The target was the Fe-S cluster assembly protein SufE from Chromatiales, with this sequence: MSDPKAAIAELNEEFAFFDDWTDRYQYIIDMGKQLPAFPADKQDDAHKFHGCQSQVWFDYAWDGDRLMLQGTSDATIVKGLIALLFRVYNGQTAEDILATDPELLDTLGLKAHLSANRATGLVGMIQKIRSIAAESGH

The starting design was a 65-residue minibinder: NKYGLKVVEVDPFKNNDGEMDLAVIYEDDGEEKFVAVPVKDRPKLEEIVKNYDEEEMKEFIKKYQ

Backbone model:
């Protein structure tokens, strides 16, 4: 089972296959297509994440010491960003999440190539995941 | 048939040259696809969307495939 640092390294290797940000953008969209369905009965205000302009729904639970994440969006690229973040954080311990510098994600170039609104939403989702880990008492 | 090309979302992003492109996300016979459209072509894209002209949209998208 890879930790968040290893997952980020894998994502960097995958992105390096493409020379062009247009292709990397497509790759993010493709990751979103693989995101497991989010229960329709949880697409409500209680599960809504307010850090994005798009509608984002989010849920989590602890399976033992591992954080399990679910989420979706009505915006295609945001759904892709959620899937990308889950590659890094889903099924990880609070210790490993908090030990991983969130600035390592900057090596992917996302903030430099996404629009300001998308980049802000991405940062907000990262901060939310890390706050869940920090507040768990682990 | 009635299953054609439908633009679902338009999202700006920065390309390798540091210039803004539009990610035009569309459904083509139920399959979601993407093309990058230069920002300079936004007025034509918006005109086609406003006119609801599916055939013109297909021709427009094809230029960037």
């Amino acid at each position: 089972m890879s930790d968040p640092k290893a997952a980020i390294a894998e994502l960097n290797e995958e992105f390096a296959f493409f020379d062009d940000w247009t292709d990397r953008y497509q790759y993010i969209i493709d990751m979103g297509k693989q995101l497991p369905a989010f229960p329709a009965d949880k697409q409500d205000d209680a599960h809504k994440f307010h850090g994005c302009q798009s509608q984002v729904w989010f849920d989590y639970a602890w399976d033992g010491d591992r954080l399990m994440l679910q989420g979706t969006s009505d915006a295609t690229i945001v759904k892709g960003l959620i899937a990308l973040l889950f590659r890094v954080y889903n099924g990880q311990t609070a210790e490993d999440i908090l030990a991983t510098d969130p600035e390592l994600l900057d090596t992917l170039g996302l903030k430099a190539h996404l629009s300001a609104n998308r980049a802000t939403g991405l940062v907000g989702m990262i901060q939310k995941i890390r706050s869940i880990a920090a507040e768990s008492g682990h | 048939n009635k299953y054609g090309l439908k633009v679902v979302e338009v999202d700006p992003f920065k390309n390798n040259d540091g210039e803004m492109d539009l990610a035009v996300i569309y459904e083509d016979d139920g399959e979601e696809k993407f093309v990058a459209v230069p920002v300079k072509d936004r007025p034509k894209l918006e005109e086609i969307v406003k006119n609801y002209d599916e055939e013109e949209m297909k021709e427009f998208i094809k230029k960037y495939q």

The site on SufE was mostly helical. Trp21, Thr22, Tyr25, Gln26, Ile29 and Lys33 formed one face, preceded by Asp19 and Asp20 in a loop. Alongside lay a patch around Ala75 and Thr76, and another that included His113 and Arg118. The binder met this surface with three strands and a loop.

Binding was never measured, and every structure and outcome here was computed by a structure prediction model. Each trial made one or more swaps in the best design so far, called the template, and was compared with it.

## Trial 1: D21N

With D21N, in the binder's second strand, the design was expected to bind about as well as the template. Asp21 had only grazed the target's Thr22, and Asn21 made no lasting contact. The negative charge seemed to matter little at this fringe position, and the swap was not kept.

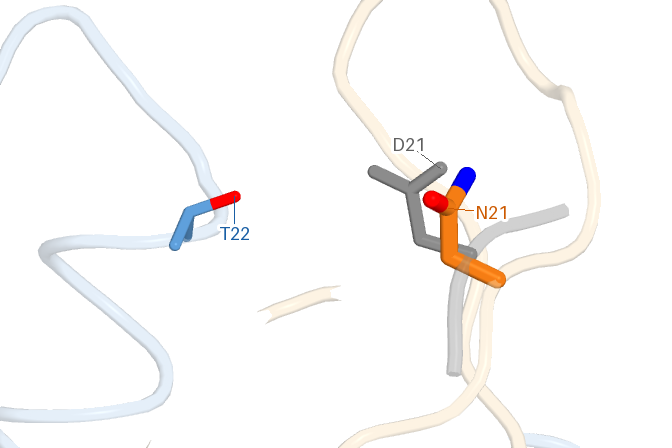
The D21N swap, with the old side chain in gray, the new one in orange and the target's Thr22 in blue. Only one of the repeated predictions is pictured each time, with dashes for its possible hydrogen bonds; only those that persist from model to model count as bonds in the text.

## Trial 2: F13G

F13G, in the first strand, gave what was expected to be a weaker binder. Phe13 had rested against the target's Thr22 and Tyr25, whereas glycine merely brushed His113 and Ser115. The binder's Asn15, Asp21 and Ala36 now met the target's Trp21. Meanwhile, its Glu9 and Asp11 stopped packing against the target's Thr76 and Arg118, respectively, and its Asn16 lost a hydrogen bond to the target's Asp19 backbone.

The ring probably helped seat the whole strand, and glycine's flexibility may have loosened it further. Phe13 stayed.

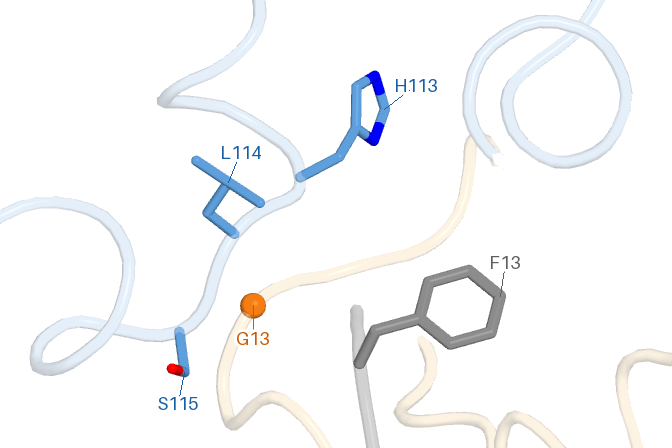
F13G, with the old binder laid onto the new pose, near the target's His113, Leu114 and Ser115.

## Trial 3: K14Y/N16K

The paired swaps K14Y/N16K were predicted to weaken binding. In the first strand, Tyr14 preserved lysine's backbone hydrogen bonds and packing with the target's His113, and also reached Leu114. In the following loop, Asn16 had hydrogen-bonded to the target backbone at Asp19 and Trp21 while leaning on Asp20. Lys16 hardly touched the target.

A positive charge beside the target's aspartates might look attractive, but a short polar side chain may have fitted better. Neither swap was tested alone, so the blame could not be assigned, and both were dropped.

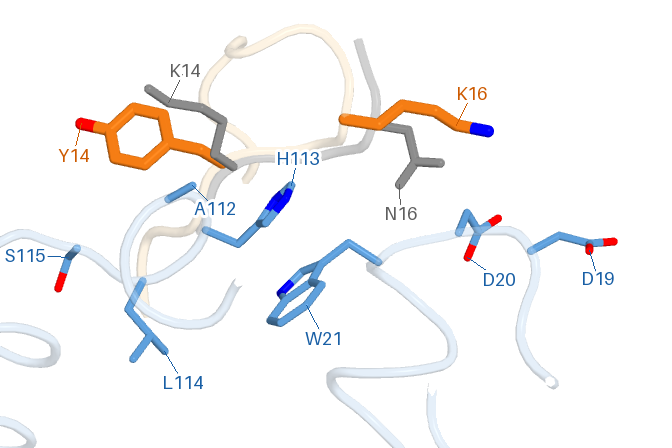
K14Y/N16K beside the target's Asp19 to Trp21 and Ala112 to Ser115.

## Trial 4: E9H

A design carrying E9H in the first strand was expected to be a weaker binder. Glu9 had packed against the target's Ala75 and Thr76, hydrogen-bonded to both the backbone and side chain of Thr76, and formed a salt bridge with Arg118. His9 offered only a hydrogen bond to Arg118. Its ring apparently could not replace a flexible carboxylate able to accept hydrogen bonds from several directions, and the template kept Glu9.

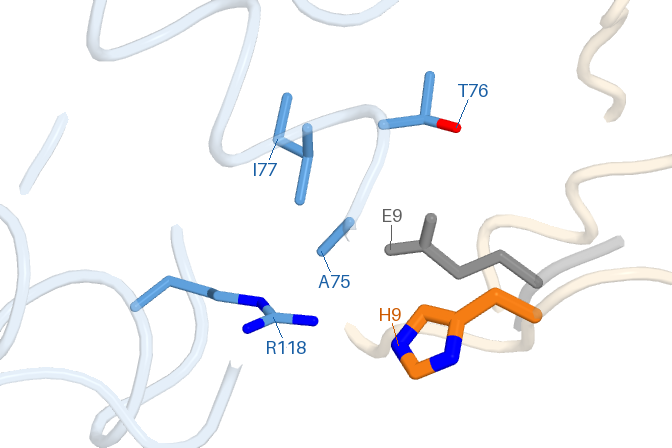
E9H with the target's Ala75, Thr76, Ile77 and Arg118.

## Trial 5: E9A

E9A, at the same position, lowered the expected binding strength. Alanine maintained none of glutamate's contacts with the target's Ala75, Thr76 or Arg118, and was discarded. Since both a ring and a methyl group fell short, the likely problem was the loss of glutamate's reach and hydrogen bonding.

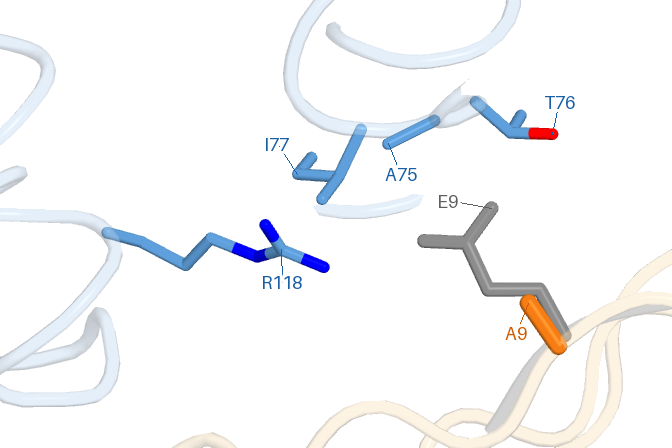
E9A facing the target's Ala75, Thr76, Ile77 and Arg118.

## Trial 6: N16D/K33R

Predicted binding was essentially unchanged by N16D/K33R. Asp16 still lay against the target's Asp20 and hydrogen-bonded to the Trp21 backbone, although it lost the bond to Asp19 and brought a like charge close to Asp20. Its asparagine-like shape may explain the tolerance. The binder's own position 33, in the third strand, had no stable target contact as either lysine or arginine. Neither swap was carried forward.

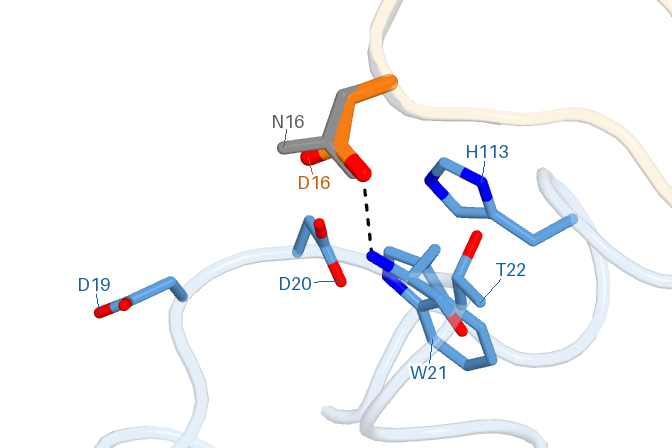
N16D near the target's Asp19, Asp20, Trp21, Thr22 and His113.

## Trial 7: I25V

The I25V variant, altered in the second strand, was expected to be about as strong a binder as the template. Ile25 had touched the target's Ile29 and Thr76, while the shorter valine reached only Thr76. The binder's Glu9 also picked up a hydrogen bond to the target's Ile77 backbone. Either the lost packing was worth little or the new bond offset it. Ile25 remained.

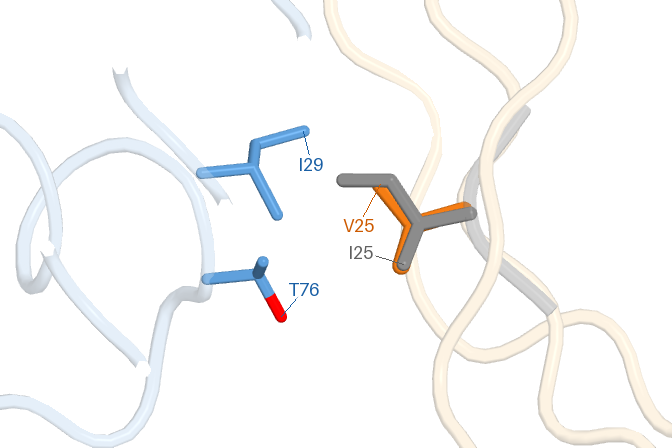
I25V next to the target's Ile29 and Thr76.

## Trial 8: E32K

Reversing a third-strand charge with E32K left the expected binding about the same. Glu32 had packed against and hydrogen-bonded to the target's Thr76, and its backbone had bonded to the target's Lys33. Lys32 only skimmed those residues, and the binder's Glu9 lost its salt bridge to the target's Arg118. These interactions therefore looked dispensable, though the swap was not adopted.

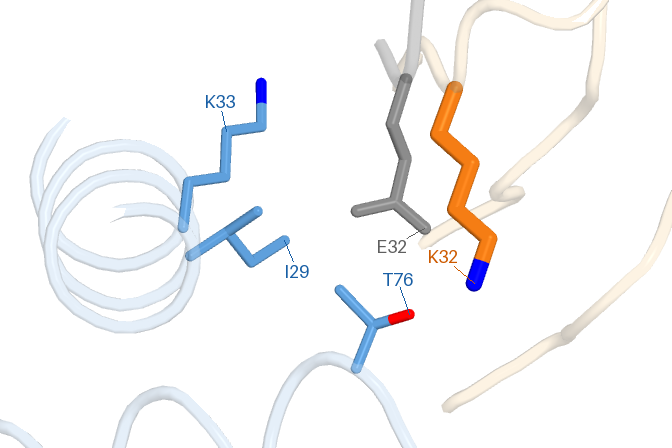
E32K with the target's Ile29, Lys33 and Thr76.

## Trial 9: D11M

D11M, in the first strand, was expected to make a far weaker binder. Asp11 had packed against the target's Tyr25 and Arg118, forming a hydrogen bond with the tyrosine and a salt bridge with the arginine. With methionine, the binder could not be placed reliably, so there were no new contacts to interpret. A longer, uncharged side chain presumably could not supply that polar link between two parts of the site. Asp11 was retained.

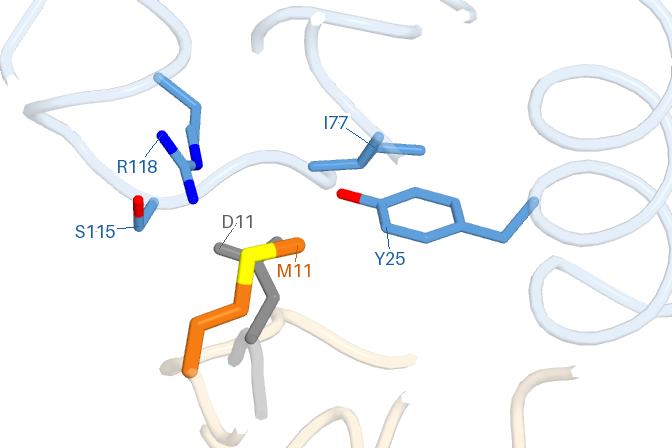
D11M among the target's Tyr25, Ile77, Ser115 and Arg118.

## Trial 10: F34Q

After F34Q, in the third strand, the design was expected to be a comparable binder. Phe34 had spread across the target's Thr22, Tyr25, Gln26 and Ile29, but Gln34 met only Gln26. The target's Arg118 lost its salt bridge with the binder's Glu9 and its packing with Asp11. The binder's Glu32 exchanged its backbone hydrogen bond to the target's Lys33 for a salt bridge.

Despite its broad footprint, the aromatic ring appeared not to be essential. The template was left as it was.

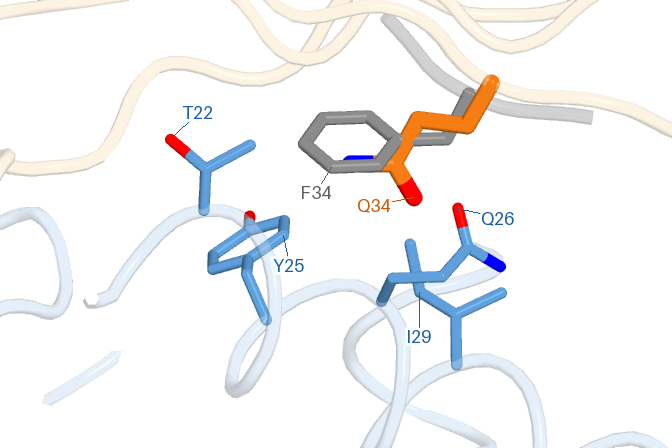
F34Q against the target's Thr22, Tyr25, Gln26 and Ile29.

## Trial 11: D11W/N15H

The first-strand pair D11W/N15H produced a large drop in predicted binding strength and was rejected. No trustworthy pose emerged. In the template, Asp11 had linked the target's Tyr25 and Arg118, while Asn15 had only brushed His113. The earlier methionine result made the loss of aspartate a plausible cause, particularly with bulky tryptophan in its place, but His15 could also have contributed.

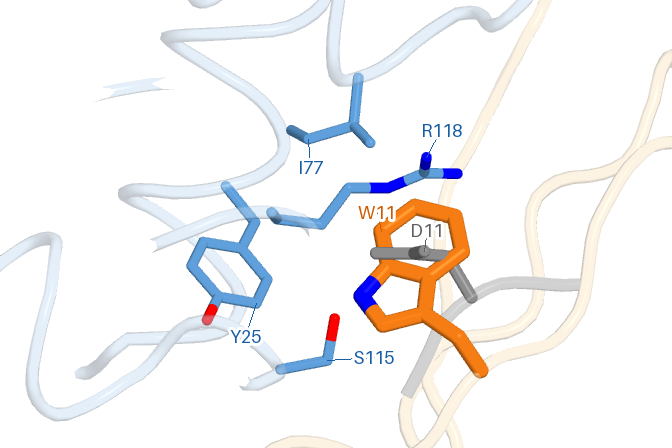
D11W with the target's Tyr25, Ile77, Ser115 and Arg118.

## Trial 12: I25Q

I25Q was expected to make the binder neither stronger nor weaker. Glutamine lay against the target's Ile29 and Thr76, as isoleucine had. Nearby, the binder's Glu32 lost its hydrogen bonds to the target's Lys33 and Thr76, and its Phe34 came away from the target's Ile29. Together with valine, this suggested that position 25 could accommodate some change in size or polarity. The swap was set aside.

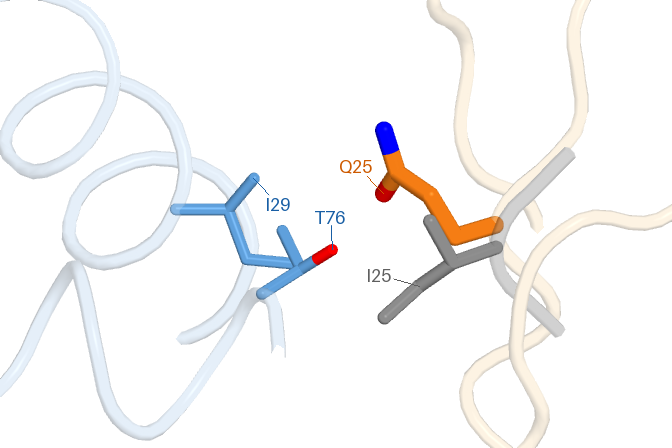
I25Q beside the target's Ile29 and Thr76.

## Trial 13: F13M/I25R

Combining F13M/I25R gave a design expected to be a weaker binder. Phe13 had packed against the target's Thr22 and Tyr25, and Ile25 against its Ile29 and Thr76, but the new pose was too uncertain to say what replaced those contacts. Losing the ring may have hurt, as it seemed to with glycine, and so may introducing a long, charged arginine. The trial could not separate these effects, and neither swap was kept.

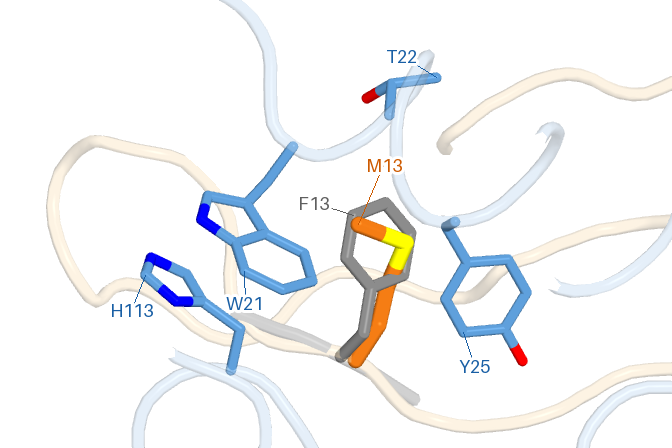
F13M near the target's Trp21, Thr22, Tyr25 and His113.

## Trial 14: F34M

With F34M, the design was expected to be a stronger binder, and it became the template. Met34 packed against the target's Tyr25 and Gln26, giving up phenylalanine's contacts with Thr22 and Ile29. The target's Arg118 again lost its salt bridge to the binder's Glu9 and its packing with Asp11, and the binder's Glu32 lost its backbone hydrogen bond to the target's Lys33.

These losses did not explain the gain. One possibility was that methionine, more flexible than phenylalanine and less polar than glutamine, suited this helical surface better than either.

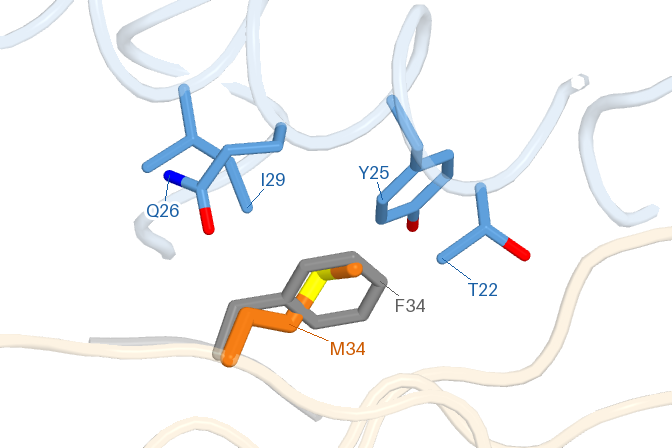
F34M alongside the target's Thr22, Tyr25, Gln26 and Ile29.

## Trial 15: V8T/E32P

Adding V8T/E32P to the Met34 template strengthened the predicted binding, and both swaps were carried forward. Position 8, in the first strand, had no persistent target contact before or after. Glu32 had packed against the target's Lys33 and formed a salt bridge with it. Pro32 nestled against the target's Ile29, Lys33 and Thr76, and restored the backbone hydrogen bond to that lysine. The binder's Glu31 took over the salt bridge, while its Asp11 gained packing against the target's Tyr25 and Arg118.

Proline's compact ring may have supplied a nonpolar surface while holding the backbone in a useful shape. Without either swap tested alone, however, an indirect contribution from Thr8 remained possible.

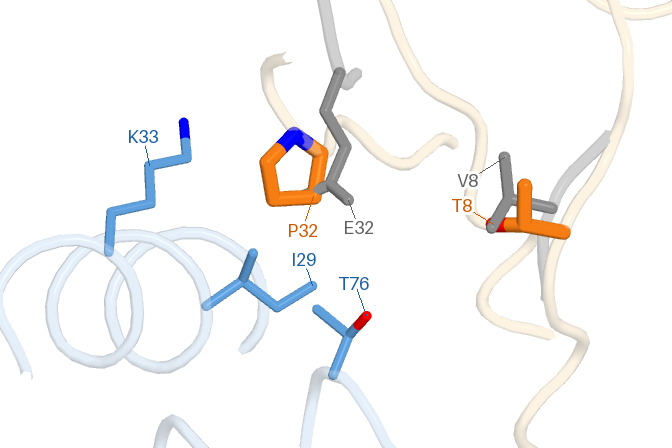
V8T/E32P with the target's Ile29, Lys33 and Thr76.

## Trial 16: N15G

N15G, at the end of the first strand, was expected to yield a weaker binder than the new template. Asparagine and glycine both made only glancing contact with the target's His113, so the contacts offered no explanation. Glycine may have loosened the backbone between the binder's Lys14 and Asn16, both of which hydrogen-bonded to the target. Asn15 stayed.

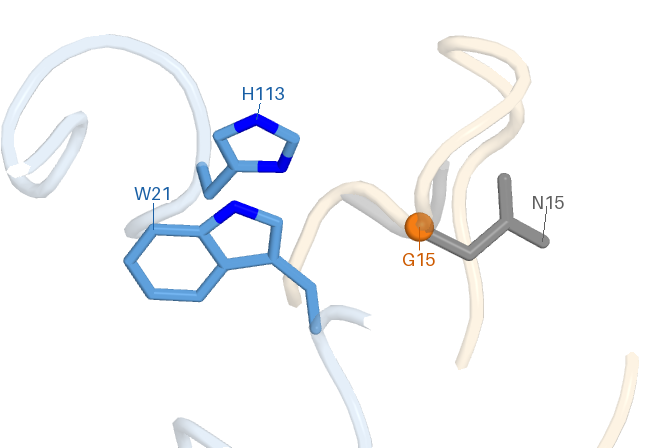
N15G near the target's Trp21 and His113.

## Trial 17: D29E

The loop swap D29E made no appreciable difference to expected binding. Neither Asp29 nor Glu29 engaged the target consistently. Lengthening the side chain while preserving its charge probably changed little that the interface depended on, and the template kept aspartate.

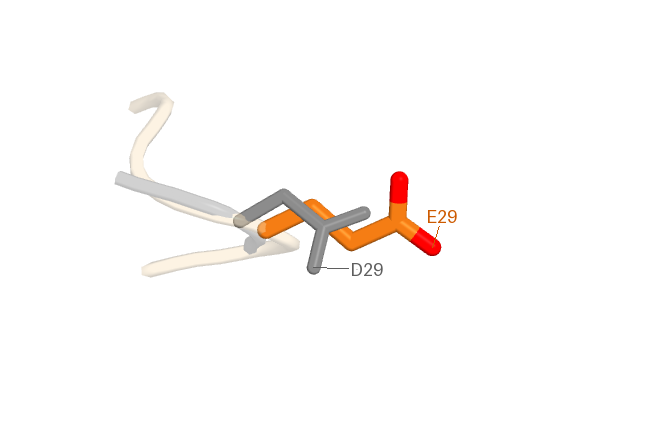
D29E, with no target residue close enough to be drawn.

## Trial 18: D53S

A design with D53S, also in a loop, was expected to bind on a par with the template. Neither aspartate nor serine held a contact with the target, which likely explained why removing the charge mattered so little. The swap was not retained.

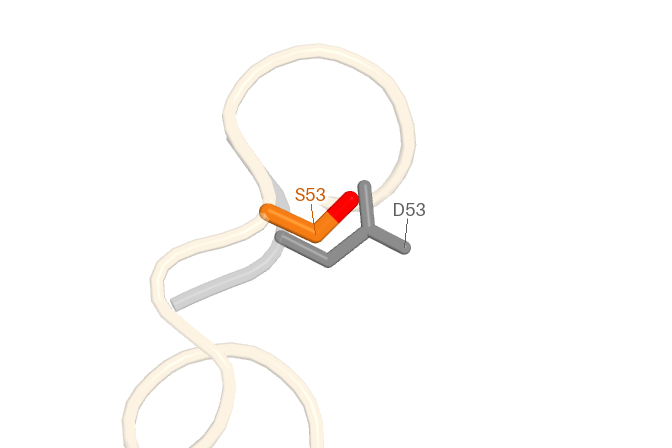
D53S, with no target residue near enough to show.

## The final design and what the target favors

The best design came from trial 15 and carried V8T/E32P/F34M: NKYGLKVTEVDPFKNNDGEMDLAVIYEDDGEPKMVAVPVKDRPKLEEIVKNYDEEEMKEFIKKYQ

It was expected to be a far stronger binder than the starting design, and its interface was predicted with confidence. In this complex, Met34 lay across the target's Thr22, Tyr25, Gln26 and Ile29, and its backbone hydrogen-bonded to Gln26.

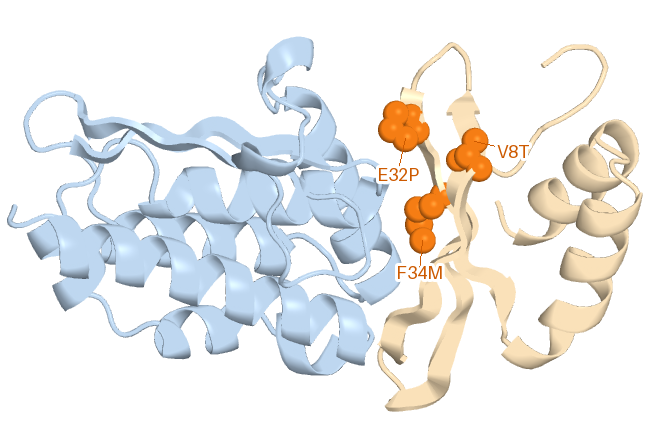
The whole final complex, with the target in pale blue, the binder in pale orange and the side chains that differ from the start as orange spheres.

The predictions favored a first strand with Glu9, Asp11 and Phe13 intact. A short, acidic side chain at position 11, linking the target's Tyr25 and Arg118, looked most important. Glu9 appeared to matter for its hydrogen bonds to the target's Thr76, since the final design did without its salt bridge. Phe13 supplied an aromatic surface against the target's Trp21, Thr22 and Tyr25. Further along, the binder's Lys14 held the target's His113 through backbone hydrogen bonds, and a short polar residue at position 16 seemed to suit the target backbone around Trp21.

On the third strand, the predictions favored methionine at position 34 and proline at 32, the latter tested only together with Thr8, with Glu31 pairing with the target's Lys33. Binder position 25 tolerated valine or glutamine, and the loop swaps at 29 and 53 brought no gain. The changes to avoid were large nonpolar residues at 11, histidine or alanine at 9, glycine at 13 or 15, and the combinations K14Y/N16K and F13M/I25R.